Side-chain substitutions in an antibody Fv against an alphaproteobacterial toxin

A loop glutamate, carrying its negative charge right beside a patch of hydrophobic side chains, is the most distinctive residue of this site. The target is a toxin from Alphaproteobacteria, and the binder is an antibody Fv. All structures and outcomes here are model predictions, so experiments could show something different.

Target sequence: MPRFQLSREAQSDLDAIADYTLERWGKEQARIYIDALHGRLTELAHQPLLGRKRDEVAEGLLCFPFESHVVFYALADFGIAVVRVLHKRQDPFRHID

Starting Fv: VH: EVQLVESGGGLVQPGGSLKLSCAASGFTFSDYSMNWVRQAPGKGLEWVARIFSKSAGYDTYYADSVKDRFTISRDDSKNTAYLQMNNLKTEDTAVYYCARSLGNVFPGFEYWGQGTLVTVSS VL: QTVVTQEPSLTVSPGGTVTLTCGSSTGAVTDRNYPNWVQQKPGQAPRGLIGSTSIRFSGTPARFSGSLLGGKAALTLSGVQPEDEAEYYCLLFYNNYFVFGGGTKLTVL

Backbone model:
Amino acid sequence: MPRFQLSREAQSDLDAIADYTLERWGKEQARIYIDALHGRLTELAHQPLLGRKRDEVAEGLLCFPFESHVVFYALADFGIAVVRVLHKRQDPFRHID
Amino acid sequence: EVQLVESGGGLVQPGGSLKLSCAASGFTFSDYSMNWVRQAPGKGLEWVARIFSKSAGYDTYYADSVKDRFTISRDDSKNTAYLQMNNLKTEDTAVYYCARSLGNVFPGFEYWGQGTLVTVSS
Amino acid sequence: QTVVTQEPSLTVSPGGTVTLTCGSSTGAVTDRNYPNWVQQKPGQAPRGLIGSTSIRFSGTPARFSGSLLGGKAALTLSGVQPEDEAEYYCLLFYNNYFVFGGGTKLTVL
């Protein structure tokens, strides 16, 4: 079954998003946003070619927007490997090798 | 199903040359970086060389131990990577594996071939 | 000159827990070294287990987990099985080149 796995940096990105959302809009909104993001990552693992190729940032990189964030990921034999989840205003060239 | 099959190993005298092939199937070969890794008898693994995918311009990198003697190359129309080994030394005796990687996003080795033995001896 | 260091050998009882470590002569190991763990049984080709610190490749049992621990990469086996007896190599990425550790021989007794 196709699935997603998070790099440690991507997990840290999600933790930061959850912390920010919790502080700004409370526990329920943080839960809703993170659950929705996890659901979208699951959908993306089943249809991994929905993302845009970003080989100019790093060979094999794809991206897919989600709300105010962009999911950066790679194809893997199990589905997708999530590299980073960055805010739309963050420069991927500064955050992805 | 992803498969990597090395060939071209054999016995060669010091100072000689040998060309290894890695035939790939089950994936879009031109999208991936390819690597050679070797293992001397009774020893550990040693990375040898890397060639990037077409989209990364086919850049090549080598371990210091083989630089200027070995040349990695690829022919995407044949789904094959190569390792040209020149001026071979007895310390080059090893099983040579090819390995596919996910490029610079995940530069490690996901799939491995079964290896081909190179013996450098007089 | 970059050296990647692993324990030469470790022993664990079936069902036990063991952690293998992977250190770098250049300093603390980080996620940007993309630590990989590779298993090799006698007479067989290497098999990739884990990449990018903690990502399990297909077919890697859930009892294998990867992490960073005390400035080193770590591979933890929980609930070790007899078939886990093998040599385990770590592999670190250094700006376009790779260095393998010397390998850890894991004995299951």

Binder residues are marked HC for the heavy chain or LC for the light chain, and numbering runs sequentially along each chain, without an antibody numbering scheme. In the starting model, CDR-H1 and CDR-H2 meet that glutamate, target Glu59, while CDR-H3 covers the hydrophobic patch around target Leu61, Ala81 and Val83. The light chain lies along the target's Gln5 to Glu9 stretch and reaches the loop holding target Asp77 and Phe78. Each variant is made from, and compared with, the current lead, which at first is the starting Fv.

1. This variant has asparagine in place of LC Phe57, a CDR-L2 residue that only grazes target Asp77 and Phe78. Relative to the current lead, the substitution is predicted to weaken the association greatly. The model cannot place the variant reliably on the target. Such light contacts do not explain so large a loss, though the ring may help support the shape of CDR-L2.

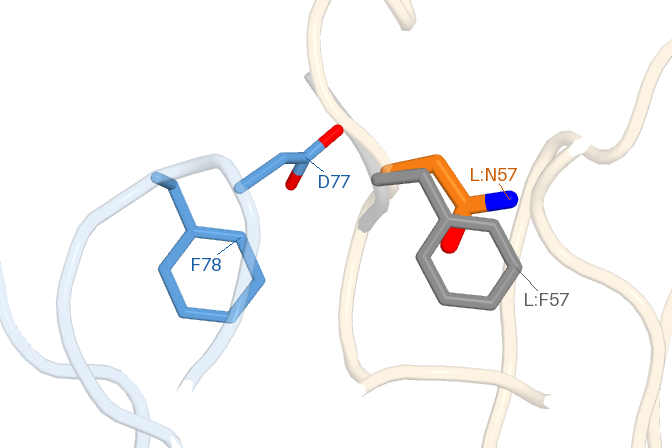
Asparagine in place of LC Phe57, overlaid on the lead's pose near target Asp77 and Phe78, with the old side chain gray, the new one orange and target residues blue. Only one of the repeated predictions is pictured each time, with dashes for its possible hydrogen bonds; the text goes by what most predictions agree on, which may be fewer bonds.

2. Two CDR-H3 substitutions come together: valine in place of HC Leu102 and isoleucine in place of HC Val105. The original leucine brushes target Glu59 and Leu75, and the original valine nestles against target Ala58, Leu61 and Val83. The binder carrying this pair falls far short of the current lead in predicted binding. No dependable binding mode emerges. Both positions stay hydrophobic, which suggests that shape matters here, but the loss cannot be assigned to either one.

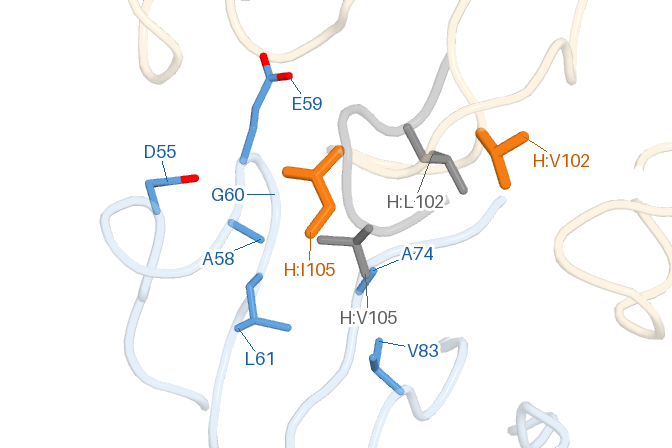
Valine in place of HC Leu102 and isoleucine in place of HC Val105, overlaid near target Ala58, Glu59, Leu61 and Val83.

3. Next is methionine in place of HC Ser33, which hydrogen-bonds to target Glu59 from CDR-H1. Introducing it sharply decreases the computed affinity. The geometry of the complex becomes uncertain. A small hydroxyl is a good partner for a carboxylate, and a longer, nonpolar side chain probably suffers because it cannot supply that bond.

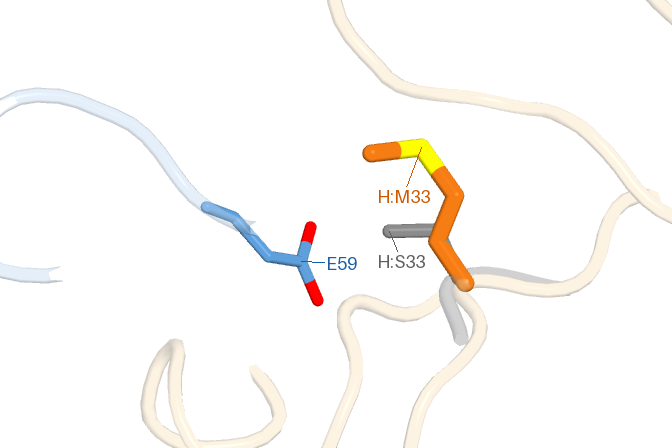
Methionine in place of HC Ser33, overlaid beside target Glu59.

4. This variant puts phenylalanine in place of HC Ser53 in CDR-H2. The serine sits against target Glu59 and hydrogen-bonds to it through both backbone and side chain. The binder is now expected to bind far less readily, and the model settles on no trustworthy arrangement. The ring removes the hydroxyl, and its bulk may also push the glutamate away from the binder's backbone.

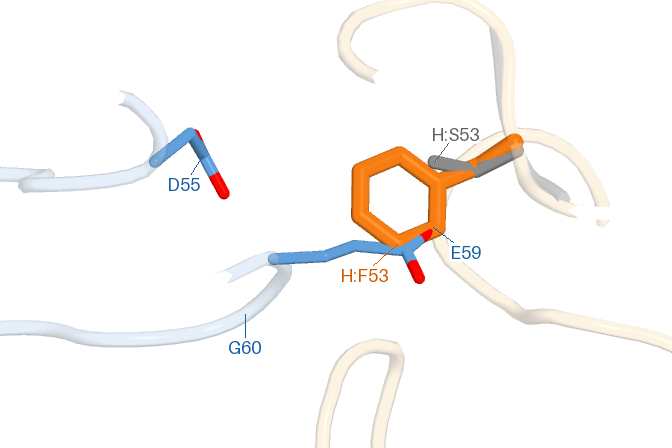
Phenylalanine in place of HC Ser53, overlaid near target Asp55, Glu59 and Gly60.

5. In CDR-L1, asparagine goes in place of LC Arg32. The arginine forms salt bridges with target Glu9 and Asp97 and a hydrogen bond to the backbone of target His95, although it also lies near the like charge of target Arg84. According to the structural model, the substitution greatly decreases binding. There is no reliable complex to inspect, but a short, neutral amide cannot make those salt bridges. They likely outweigh any repulsion from target Arg84.

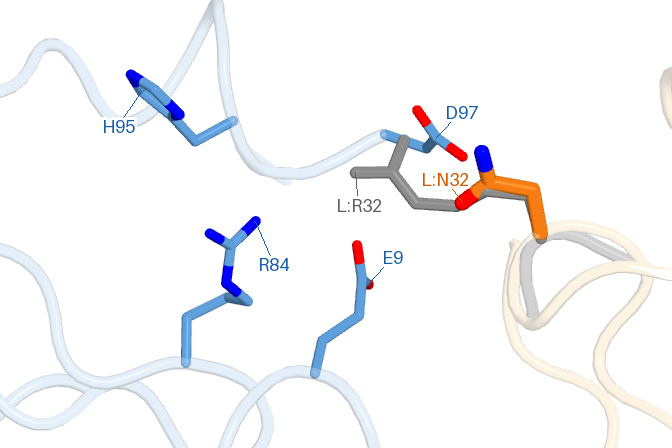
Asparagine in place of LC Arg32, overlaid among target Glu9, Arg84, His95 and Asp97.

6. Here asparagine stands in place of LC Ile55, the CDR-L2 residue resting on target Gln5, Leu6, Ser7 and Phe78. The model estimates that binding is much diminished, and it leaves the docking unresolved. The two side chains are similar in size, so polarity is the likelier problem: an amide pays to shed its water against a surface that suits hydrocarbon.

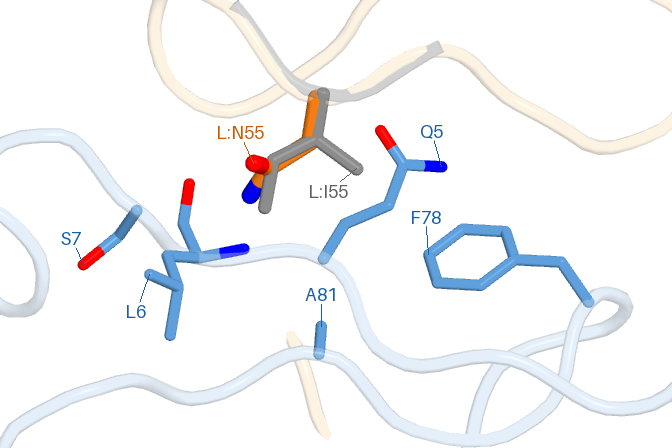
Asparagine in place of LC Ile55, overlaid near target Gln5, Leu6, Ser7 and Phe78.

7. The same asparagine in place of LC Ile55 is now paired with phenylalanine in place of LC Tyr34, a CDR-L1 residue in marginal contact with target Asp97. Relative to the current lead, the modelled association is much weaker. Again no convincing complex forms. The asparagine alone is enough for a large predicted loss, so all this shows about removing the tyrosine hydroxyl is that it brings no rescue.

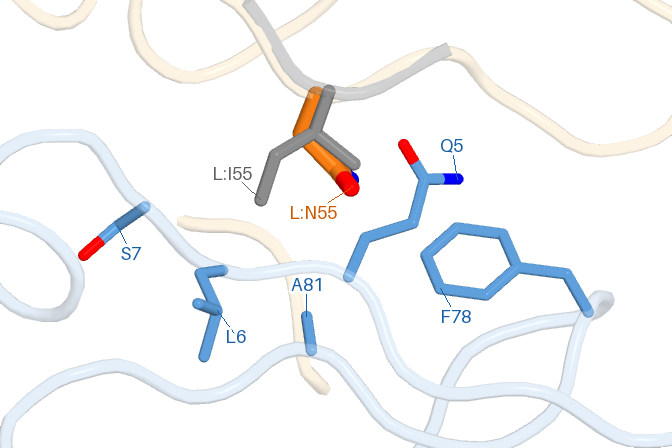
This variant's asparagine in place of LC Ile55, overlaid near target Gln5, Ser7, Phe78 and Ala81.

8. Lysine in place of LC Ile55 brings a charge to the spot where isoleucine meets target Gln5 through Ser7 and Phe78. This binder is predicted to underperform the current lead by a wide margin. Its position on the target is poorly defined. Lysine has plenty of hydrocarbon, but its ammonium group is probably costly to bury, much like the asparagine's amide.

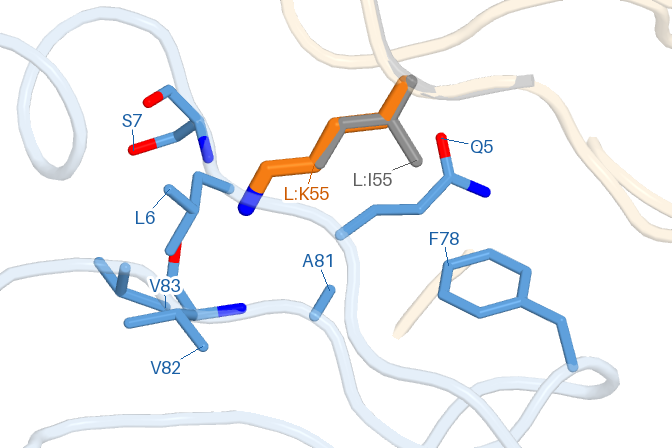
Lysine in place of LC Ile55, overlaid near target Gln5, Leu6, Ser7 and Phe78.

9. This variant has threonine in place of LC Asp31, which lies against target Arg8 and forms a salt bridge with it from CDR-L1. Introducing threonine decreases the predicted affinity steeply. No new contacts can be read with confidence. The simplest inference is that a neutral hydroxyl is a poor stand-in for the carboxylate opposite this helix arginine.

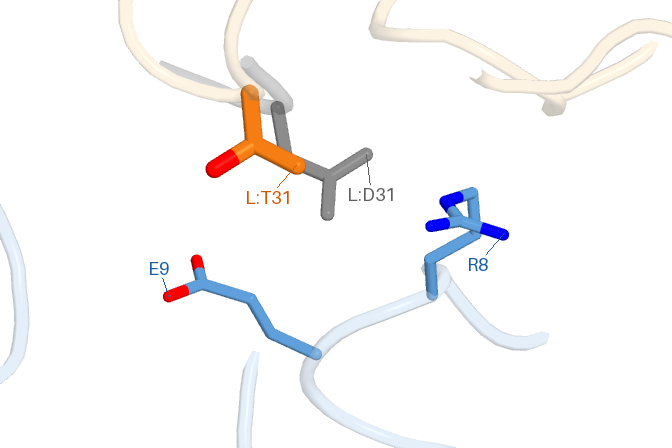
Threonine in place of LC Asp31, overlaid beside target Arg8 and Glu9.

10. Glutamate in place of LC Asp31 keeps the charge facing target Arg8 and adds one methylene. The binder is now predicted to engage the target far less readily, with no well-defined bound arrangement. Charge alone is apparently insufficient. The longer side chain may misalign the salt bridge or bring its carboxylate too near target Glu9.

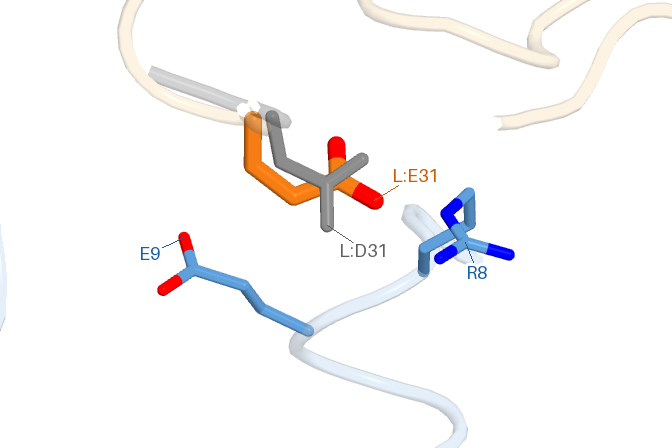
Glutamate in place of LC Asp31, overlaid beside target Arg8 and Glu9.

11. Two CDR-L2 neighbours change together, with asparagine in place of LC Ser54 and leucine in place of LC Ile55. The serine hardly reaches target Arg8, while the isoleucine covers target Gln5, Leu6, Ser7 and Phe78. According to the structural model, the pair increases binding, and this variant becomes the current lead. LC Asn54 now leans on target Arg8, and LC Leu55 rests on target Gln5. Elsewhere, HC Tyr111 loses its hydrogen bond to target Asp77, and LC Arg32 loses both its bond to the backbone of target His95 and its closeness to target Arg84. Fuller contact with target Arg8 may help while LC position 55 stays hydrophobic, but neither substitution can be credited separately.

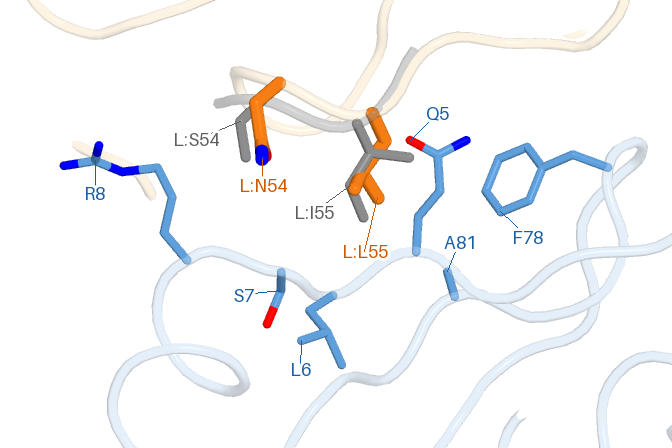
Asparagine in place of LC Ser54 and leucine in place of LC Ile55, with target Gln5, Arg8 and Phe78.

12. On this new lead, tyrosine goes in place of LC Asp31, still the salt-bridge partner of target Arg8. The model estimates a large drop in binding and finds no credible way to seat the Fv. An aromatic ring can stack on arginine, but here that apparently does not replace a short acid. Together with threonine and glutamate, this suggests that the position needs both aspartate's charge and its length.

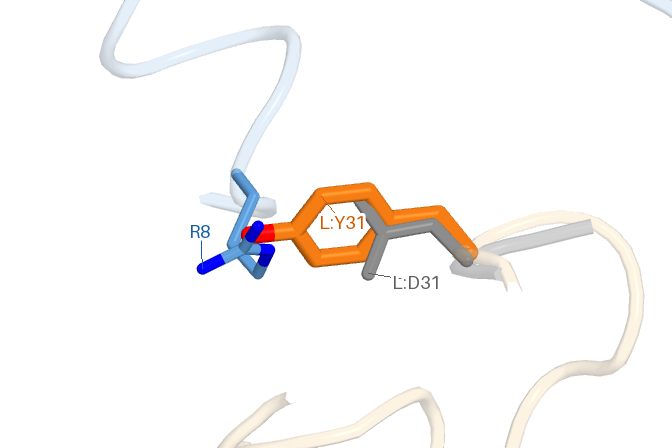
Tyrosine in place of LC Asp31, overlaid beside target Arg8.

13. This variant has arginine in place of HC Phe52, whose ring lies against target Glu59 in the current lead. Relative to that lead, the substitution strengthens the predicted association, and it is carried forward. The arginine keeps the close contact from CDR-H2 and adds a salt bridge to target Glu59, while LC Arg32 is once more near target Arg84. The likely reason for the gain is that a carboxylate already held by serines now has a countercharge as well.

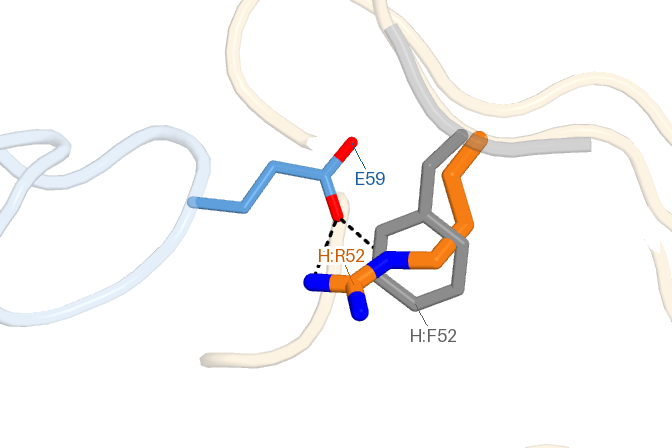
Arginine in place of HC Phe52, with target Glu59.

14. Next comes aspartate in place of LC Arg56, a CDR-L2 residue that hydrogen-bonds to target Gln5 through its own backbone. The binder carrying it underperforms the current lead in computed binding. The backbone bond survives, and HC Phe106 gains contact with target Ala74, so the contacts do not explain the loss. Reversing the charge may disturb the loop or its longer-range electrostatics.

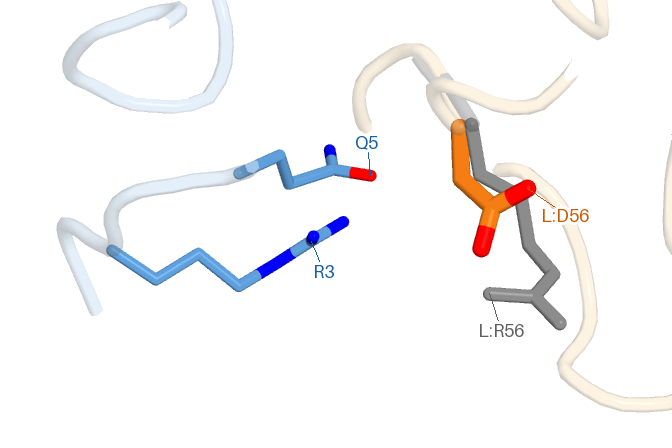
Aspartate in place of LC Arg56, with target Arg3 and Gln5.

15. Here lysine goes in place of LC Leu55, which touches target Gln5 and Phe78 in the current lead. Introducing it greatly decreases the expected affinity. The model no longer docks the Fv with any certainty. This echoes lysine in the starting design and supports the inference that this surface favors a nonpolar side chain.

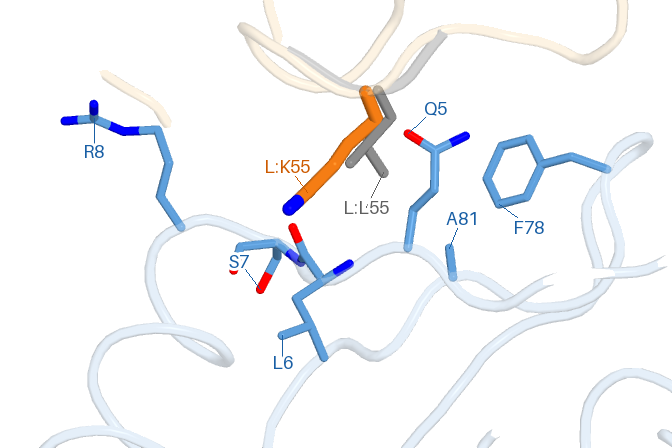
Lysine in place of LC Leu55, overlaid near target Gln5, Ser7, Arg8 and Phe78.

16. This variant combines leucine in place of HC Ser33 with glycine in place of LC Arg32. The serine hydrogen-bonds to target Glu59, and the arginine bridges target Glu9 and Asp97 close to target Arg84. The binder is now predicted to bind less readily, so the current lead stays. HC Leu33 touches target Glu59 without the hydrogen bond, and LC Gly32 makes no lasting contact. HC Leu102 gains contact with target Ala76, and HC Asn104 forms a backbone-to-backbone hydrogen bond with target Glu59. Meanwhile, HC Ser53 stops packing against that glutamate, and HC Ser55 loses its hydrogen bond to target Asp55. The lost polar interactions probably outweigh the gains, though the two substitutions cannot be separated.

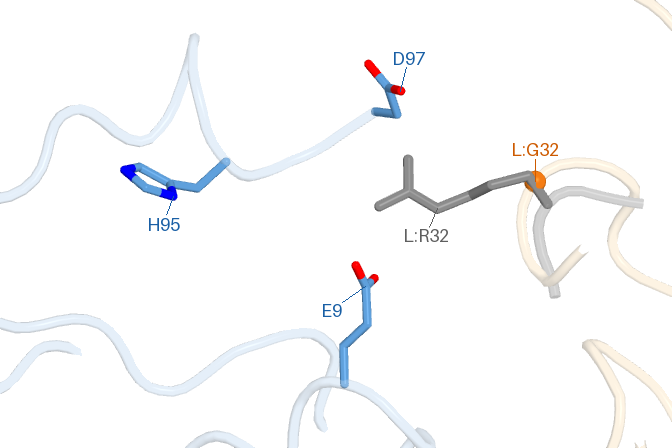
Glycine in place of LC Arg32, with target Glu9, His95 and Asp97.

The best design overall is variant 13, with arginine in place of HC Phe52, asparagine in place of LC Ser54 and leucine in place of LC Ile55. Its predicted binding is far better than that of the starting Fv, and the model is moderately confident in its interface.

Final Fv: VH: EVQLVESGGGLVQPGGSLKLSCAASGFTFSDYSMNWVRQAPGKGLEWVARIRSKSAGYDTYYADSVKDRFTISRDDSKNTAYLQMNNLKTEDTAVYYCARSLGNVFPGFEYWGQGTLVTVSS VL: QTVVTQEPSLTVSPGGTVTLTCGSSTGAVTDRNYPNWVQQKPGQAPRGLIGSTNLRFSGTPARFSGSLLGGKAALTLSGVQPEDEAEYYCLLFYNNYFVFGGGTKLTVL

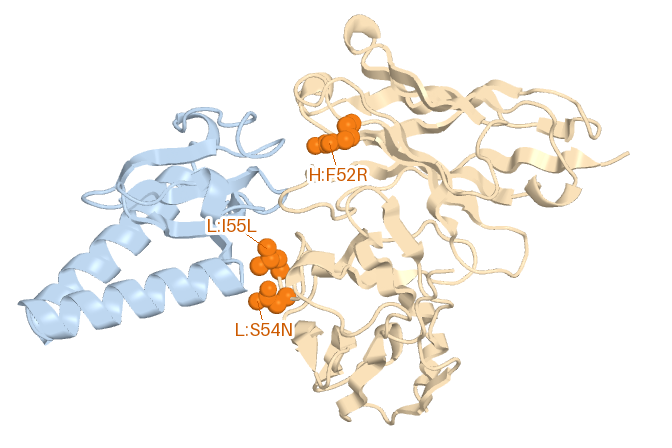
The whole final complex, with the target pale blue, the binder pale orange and the side chains that differ from the start as orange spheres.

So what does this target want from a binder? Around target Glu59, the predictions favor small hydrogen-bond donors plus a positive charge, supplied by HC Ser33, HC Ser53 and HC Arg52. Beside them, HC Val105 and HC Phe106 cover the hydrophobic patch around target Val83, and HC Leu102 meets target Leu75. Even a conservative pair of substitutions in that loop is strongly disfavored.

On the light chain, the predictions favor aspartate at position 31 opposite target Arg8, and arginine at position 32 reaching target Glu9 and Asp97. LC position 55 does best with a branched hydrophobic side chain against target Gln5 and Phe78, and leucine alongside LC Asn54 is the best combination tried. LC Arg56 and LC Phe57 are worth keeping despite their modest contacts. The predictions argue against bulky nonpolar replacements for the serines at target Glu59, polar or charged groups at LC position 55, and removing the CDR-L1 charges or lengthening that loop's aspartate.